Client: What chemical problem does this site on the sarcoplasmic calcium-binding protein-like target from Mercenaria mercenaria pose for a minibinder?

Target sequence: MSKMANAYLISKWRMYFKVLDVKNEGCVTKEHITQDKTKFAHFHHLEDNRKEEMMTRIEQWWNKYILQEKPGPISEQEFVDMLNEDFKADRDKFVKKMQTCFEQAFEINNLDGGELLSEEDFVIAFRAAGHEQITLEKKFFNAYNPVDGLVPIKQIVESWVQFMSSEDSSKPDIVKSALGTGV

Starting binder: MTEEERLRIAAHALAERFREAIENGASLEAFEELIAEYYELAPQLDPKSFAAIRLLKQPKRGQRYVRWRAKQ

Predicted starting complex, target first:
Amino acid sequence: MSKMANAYLISKWRMYFKVLDVKNEGCVTKEHITQDKTKFAHFHHLEDNRKEEMMTRIEQWWNKYILQEKPGPISEQEFVDMLNEDFKADRDKFVKKMQTCFEQAFEINNLDGGELLSEEDFVIAFRAAGHEQITLEKKFFNAYNPVDGLVPIKQIVESWVQFMSSEDSSKPDIVKSALGTGV
Amino acid sequence: MTEEERLRIAAHALAERFREAIENGASLEAFEELIAEYYELAPQLDPKSFAAIRLLKQPKRGQRYVRWRAKQ
């Protein structure tokens, strides 16, 4: 049985919520899903069945991991409380849930498949979510030390799992640093 | 410079030309030329190299853009 997350980890969860709440409304809603999936389809130039498939996957991801099957709106405190209940109940299960969450997120964003993500697809992921600070998003991608414009998806996922799960403020945290710049 | 290094540089340059063509809304003719260059270059690359993997994505992106644009 694990205890509640420490203040450092909670501060990172609040940081993530603020990224999800792109319009600073104090909550995340199904409207965020509609905007994300619609922009994703637009930036990737999707049509027909491929468009519908990818929009459905994005909606399912939001419902499962962000809204946690609730109808919304979800406040920042509700978001933190839900994560902390999972973390307290079973830390190892929480970490595996975060692993699966970000594996699916980056599988969706790696539209043409494979194990390597391009800068273009990384930037579109943020733009679809409503974040248009492209220079900062490229700096974030470059923090992974890309080779020929590509980063292993496994490396990106590991960094997001560290961001969402690690209580150790002494370890460098690429995602925390990047989100702190205002991507 | 080595032949491998020359091919890597060429692959990177071609991938960037695809990216720019999509961003700037290039003509279908421009994409046909890029695709022809792709078919000349791609067989010469190590298919497991990052340069080849990045380059492979670009014709796929281009085709999506062209089809999407035609429906707008």

Consultant: The binder has to cover exposed leucines while accommodating the acidic side chains and loop backbone around them. Burying such polar groups is costly unless they find partners to replace water. The starting design presents its third helix, with additional contacts from its first. All structures and outcomes here are computed predictions, with no experimental measurement behind them.

Client: Take alanine 51 to tyrosine with arginine 61 to asparagine. The binder's Ala51 only grazes target Asp148, while Arg61 hydrogen-bonds to Ser118 and forms a salt bridge with Asp121.

Consultant: Predicted affinity decreases sharply, and no reliable bound arrangement emerges. Tyrosine may crowd the target loop, or asparagine may be too short to replace arginine. The pair does not separate these possibilities.

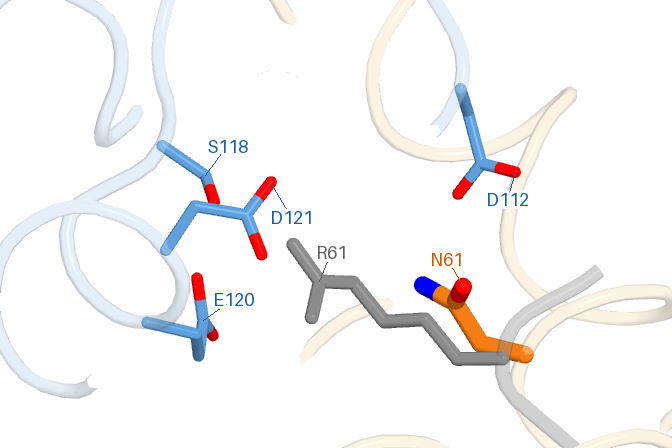
Arginine 61 to asparagine, overlaid on the parent's pose near Ser118 and Asp121, with the old side chain gray, the new one orange and target residues blue. In every panel, a dashed line is a polar contact in that particular model; the description keeps to bonds found in a majority of the models.

Client: What about arginine 64 to serine? Arg64 bonds to the backbone of target His44, rests against Leu111 and pairs with Asp112.

Consultant: This variant is far inferior by the score and cannot be placed with confidence. Serine probably lacks both the reach and the charge to link those separate stretches of the target.

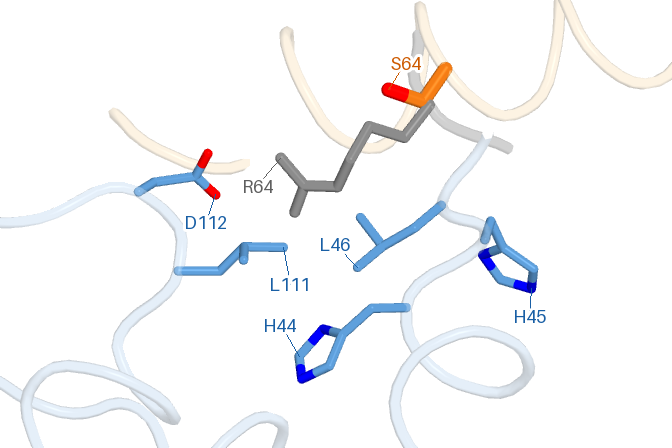
Arginine 64 to serine, overlaid on the parent's pose near target His44, Leu111 and Asp112.

Client: On the first helix, Arg8 lies against target Asp148 in a salt bridge. What does arginine 8 to phenylalanine do?

Consultant: It is predicted to weaken binding greatly, leaving the pose uncertain. A neutral hydrocarbon ring offers the carboxylate neither countercharge nor a conventional hydrogen bond, which may explain the loss.

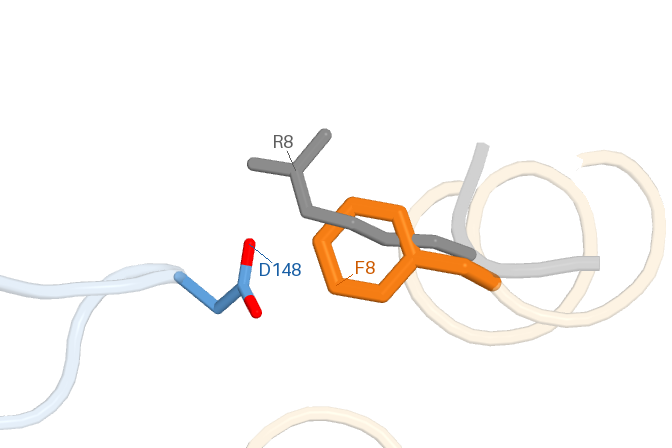
Arginine 8 to phenylalanine beside target Asp148.

Client: Consider lysine 57 to arginine with tryptophan 68 to phenylalanine. Lys57 hydrogen-bonds to target Asn110 and the backbone of Gly113 and Leu116; Trp68 lies against His42, His45 and Glu47.

Consultant: The modelled interaction gets much weaker, with no dependable placement. Both substitutions look conservative, but arginine changes the geometry of the charged tip, and phenylalanine supplies a smaller ring. Either could matter.

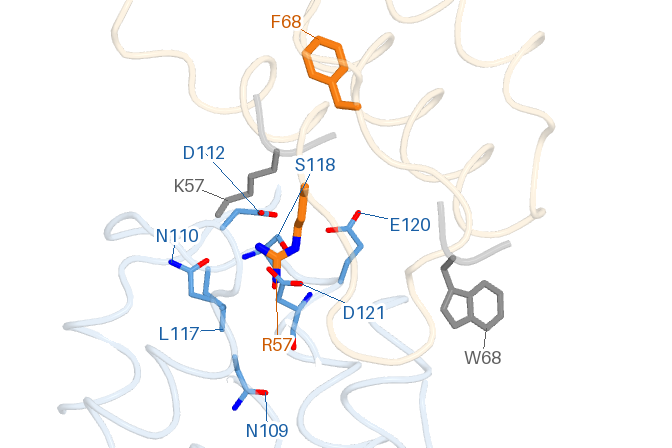
Lysine 57 to arginine, from the variant also carrying tryptophan 68 to phenylalanine, overlaid on the parent's pose near target Asn110 and Asp112.

Client: And phenylalanine 50 to tyrosine? Phe50 covers target Leu116, Val147, Asp148 and Leu150.

Consultant: Predicted affinity is essentially unchanged, so the starting design remains the parent sequence. Tyr50 covers the same residues, and its hydroxyl apparently adds little. The binder's Arg61 loses its salt bridge to Asp121 without evident cost.

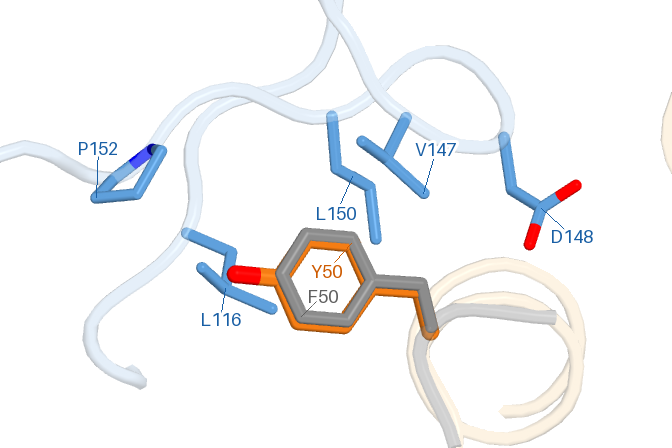
Phenylalanine 50 to tyrosine against target Leu116, Val147, Asp148 and Leu150.

Client: How does alanine 51 to glutamate fare, given Ala51's marginal contact with target Asp148?

Consultant: It is expected to reduce affinity substantially, and the binder finds no convincing pose. A larger, acidic side chain could crowd or repel Asp148. A residue that contributes little contact can still be hard to replace.

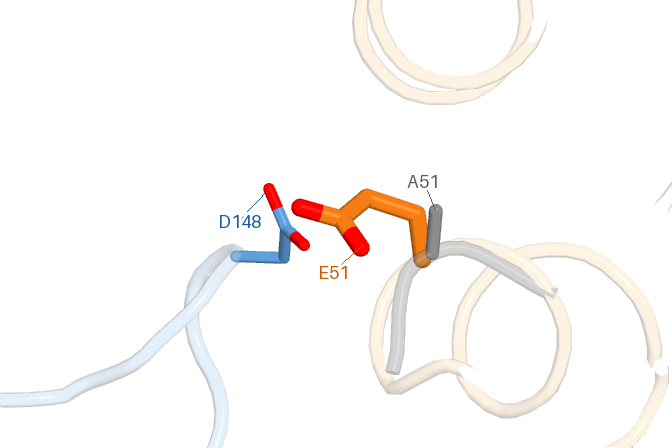
Alanine 51 to glutamate, overlaid on the parent's pose beside target Asp148.

Client: Arg19 of the binder leans on target Glu120. What happens with arginine 19 to lysine?

Consultant: The score puts it about level with the parent sequence, which stays. Lys19 forms a salt bridge with target Glu119 but approaches the positively charged Lys138. Elsewhere, binder Gln58 gains a hydrogen bond to Glu120 while Arg61 loses its bridge to Asp121. These gains and losses may cancel.

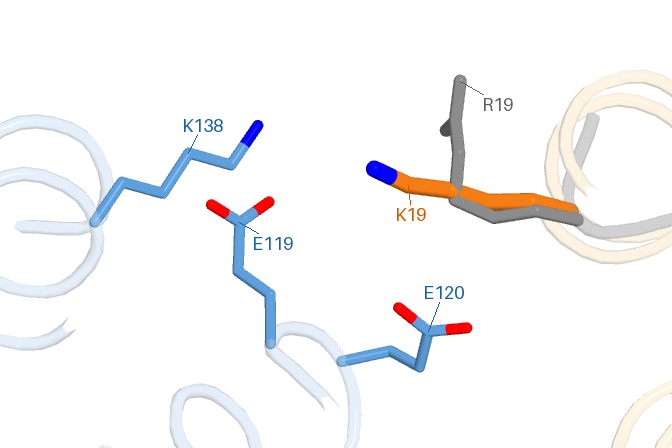
Arginine 19 to lysine near target Glu119, Glu120 and Lys138.

Client: What about arginine 54 to lysine? Arg54 pairs with target Glu120 and lies across Leu150.

Consultant: Here predicted affinity decreases steeply, and the placement is unreliable. Since the charge is preserved, arginine's reach or its broad, flat end against the target is probably what matters.

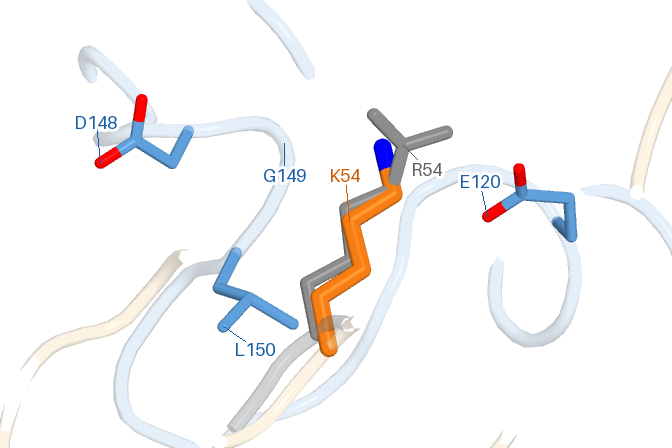
Arginine 54 to lysine, overlaid on the parent's pose near target Glu120 and Leu150.

Client: Suppose we combine phenylalanine 50 to leucine with alanine 51 to proline. Phe50 sits on the target's Leu116, Val147, Asp148 and Leu150, and Ala51 just brushes Asp148.

Consultant: The pair is predicted to weaken binding markedly, with no well-defined complex. Proline lacks a backbone amide hydrogen and could distort the third helix, although a contribution from leucine cannot be excluded.

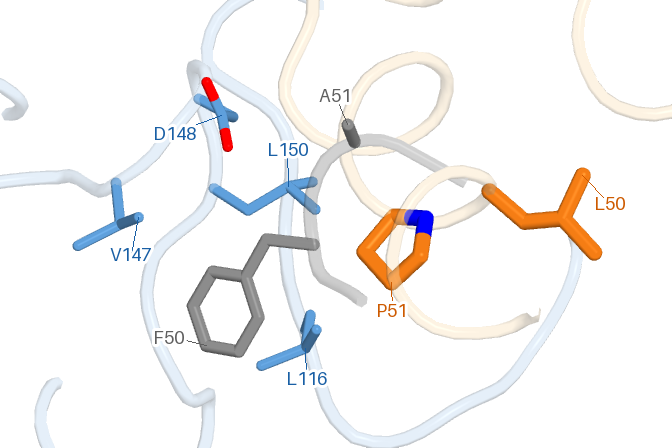
Phenylalanine 50 to leucine and alanine 51 to proline, overlaid on the parent's pose near target Leu116, Asp148 and Leu150.

Client: The binder's His12 makes no persistent contact with the target. What does histidine 12 to asparagine do?

Consultant: The modelled interaction gets stronger, and this variant becomes the parent sequence. Asn12 settles against target Asp148 and hydrogen-bonds to it, joining Arg8. Its compact amide seems well placed to donate to that carboxylate. Arg54 meanwhile loses its salt bridge to Glu120, suggesting that its value lies more in covering Leu150.

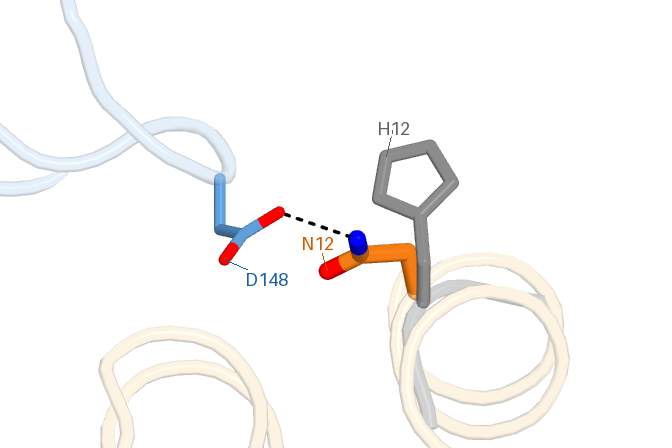
Histidine 12 to asparagine beside target Asp148.

Client: Now take glycine 25 to glutamate with lysine 60 to leucine. Gly25 is in a binder loop without lasting target contact, and Lys60 touches target Asp112.

Consultant: Expected affinity hardly moves, and neither substitution is kept. Glu25 makes no lasting contact either, while Leu60 still touches Asp112. Position 60 may therefore contribute bulk more than charge.

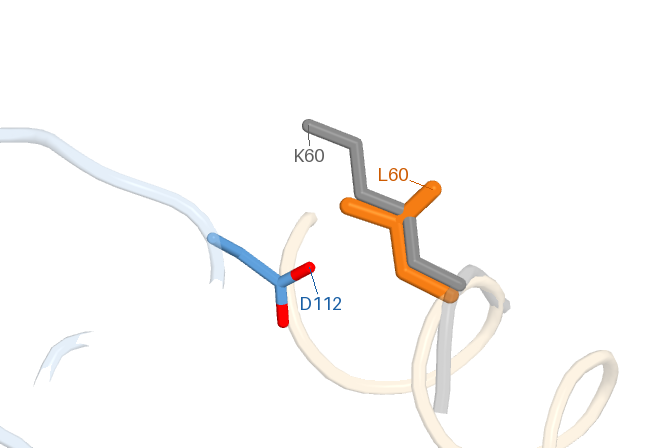
Lysine 60 to leucine beside target Asp112.

Client: What about arginine 8 to histidine with lysine 57 to glutamate? Arg8 pairs with target Asp148; in this parent, Lys57 bonds to Asn110 and the Leu116 backbone.

Consultant: That combination is greatly inferior by the score, and no trustworthy pose results. Histidine is shorter than arginine and mostly neutral, while glutamate cannot donate hydrogen bonds as lysine does. Both plausibly hurt on this acidic surface, but their shares are unknown.

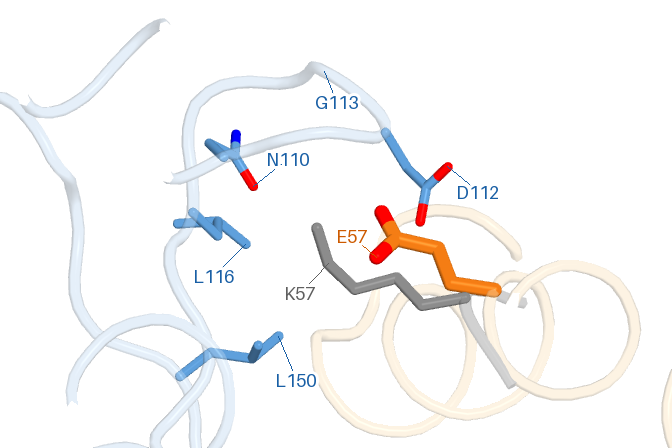
Lysine 57 to glutamate, overlaid on the parent's pose near target Asn110, Gly113 and Leu116.

Client: Consider phenylalanine 50 to lysine with lysine 60 to leucine. Phe50 covers the target patch of Leu116, Val147, Asp148 and Leu150, and Lys60 meets Asp112.

Consultant: Together they are expected to reduce affinity. Both new residues keep the old contacts, while binder Glu16 comes close to the like-charged target Glu120. That repulsion may contribute, but neither substitution can be singled out.

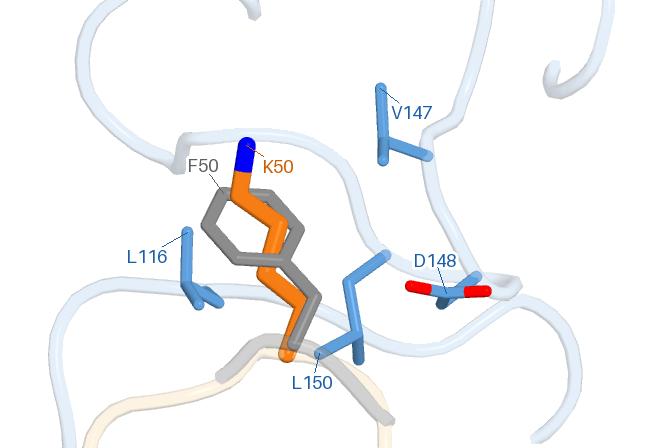
Phenylalanine 50 to lysine against target Leu116, Val147, Asp148 and Leu150.

Client: And phenylalanine 50 to lysine with proline 59 to tyrosine? Phe50 covers that same patch, whereas Pro59 has no sustained target contact.

Consultant: Predicted affinity increases, and both substitutions join Asn12 in the parent sequence. Lys50 retains the patch, presumably through its hydrocarbon stem, and Tyr59 makes no sustained contact. Elsewhere in the binder, Lys57 now touches Leu150, Gln58 hydrogen-bonds to Glu120, and the Trp68 backbone bonds to Glu47. Asn12 packs less against Asp148, and Arg61 loses its bonds to Ser118 and Asp121. Removing a proline may let the third helix seat better, though that substitution is not isolated.

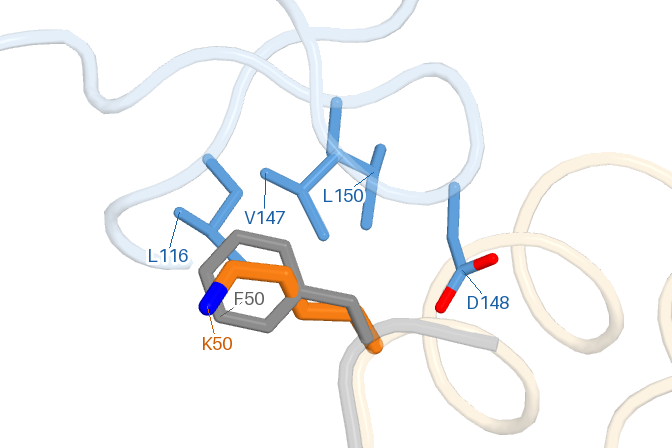
Phenylalanine 50 to lysine among target Leu116, Val147, Asp148 and Leu150.

Client: With Lys50 lying on the target's Leu116, Val147, Asp148 and Leu150, what does lysine 50 to tyrosine do?

Consultant: The modelled interaction is about as strong as before, so Lys50 stays. Tyr50 touches the same residues. Because tyrosine also matches phenylalanine in the starting design, this position appears to need coverage more than a particular end group. That indirectly points to position 59 for the preceding gain.

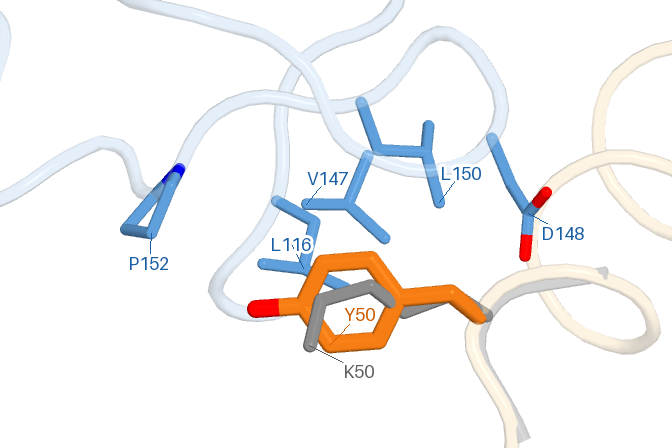
Lysine 50 to tyrosine against target Leu116, Val147, Asp148 and Leu150.

Client: The binder's Ile53 rests on target Leu116 and Leu150. How does isoleucine 53 to tyrosine compare?

Consultant: It is predicted to weaken binding and is not kept. Tyr53 still touches both leucines and hydrogen-bonds to the backbone of Gly113 and Leu116. However, binder Lys57 loses those very bonds and its contact with Leu150, gaining a salt bridge to Asp121. Tyrosine seems to displace a better partner for that backbone.

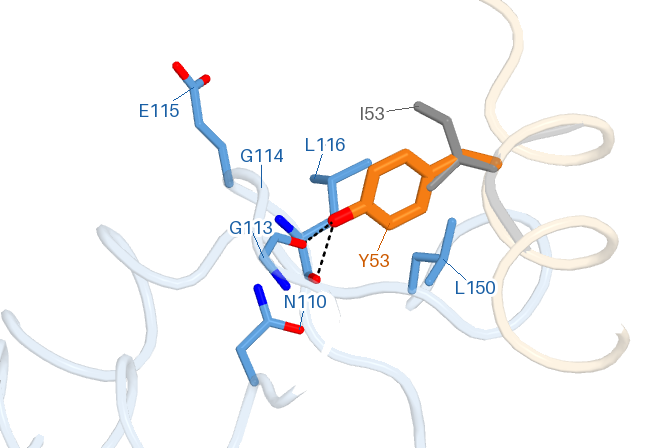
Isoleucine 53 to tyrosine near target Gly113, Leu116 and Leu150.

Client: What about arginine 19 to methionine with lysine 57 to arginine? Arg19 touches target Glu120, while Lys57 contacts Leu150 and bonds to Asn110 and the backbone of Gly113 and Leu116.

Consultant: This variant is inferior by the score, so the parent sequence stands. Met19 still touches Glu120, and Arg57 keeps the hydrogen bonds but trades Leu150 for Asp112. Binder Asn12, Arg54 and Gln58 gain contacts, while Ile53 leaves Leu116, Lys60 leaves Asp112 and Arg61 leaves Glu120. The bulkier arginine may disturb neighbouring packing, though losing the charge at position 19 could also matter.

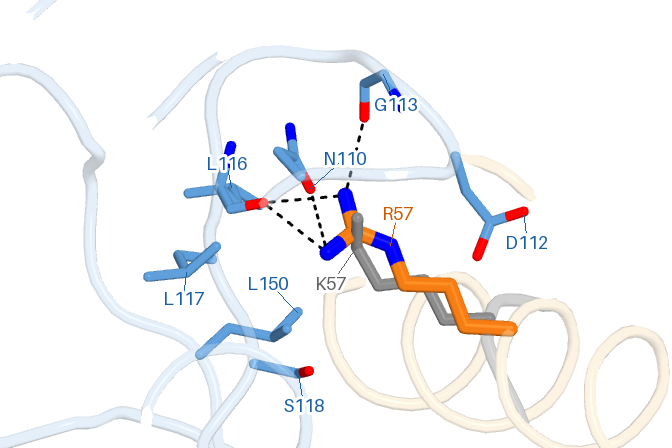
Lysine 57 to arginine near target Asn110, Asp112, Gly113, Leu116 and Leu150.

Client: Which design comes out best overall?

Consultant: The one carrying histidine 12 to asparagine, phenylalanine 50 to lysine and proline 59 to tyrosine. It is far superior to the start by the score, and its interface is predicted with confidence.

Final binder: MTEEERLRIAANALAERFREAIENGASLEAFEELIAEYYELAPQLDPKSKAAIRLLKQYKRGQRYVRWRAKQ

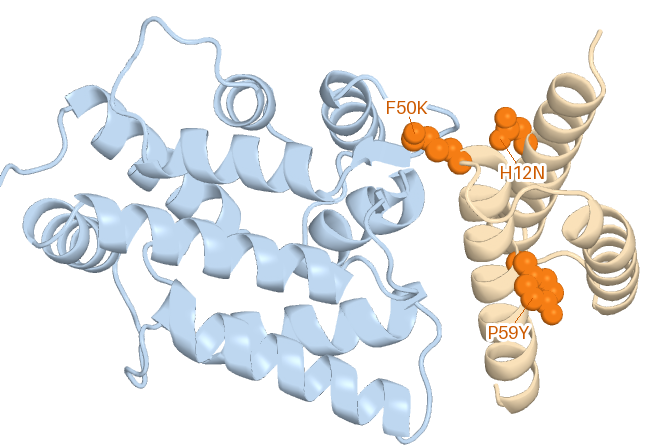
The whole final complex, with the target pale blue, the binder pale orange and side chains that differ from the start as orange spheres.

Client: So what does this target want from a binder?

Consultant: The predictions favor hydrogen-bond donors and positive charge around a modest hydrophobic patch. Binder Arg8 and Asn12 serve target Asp148, and Arg64 links the His44 backbone, Leu111 and Asp112. Ile53 and Arg54 cover the leucine patch, where position 50 accepts an aromatic ring or, alongside Tyr59, lysine. Lys57 suits Asn110 and the Gly113 and Leu116 backbone, although its replacements all come in pairs. Further along, binder Tyr65, Trp68 and Lys71 meet the region from His42 to Asp48.

They also favor keeping position 51 small and, less certainly, the third helix free of prolines at 51 and 59. What to avoid is removing the arginines at 8, 54 or 64, placing an acid beside target Asp148, or adding a ring at 53 that competes with Lys57 for the target's backbone.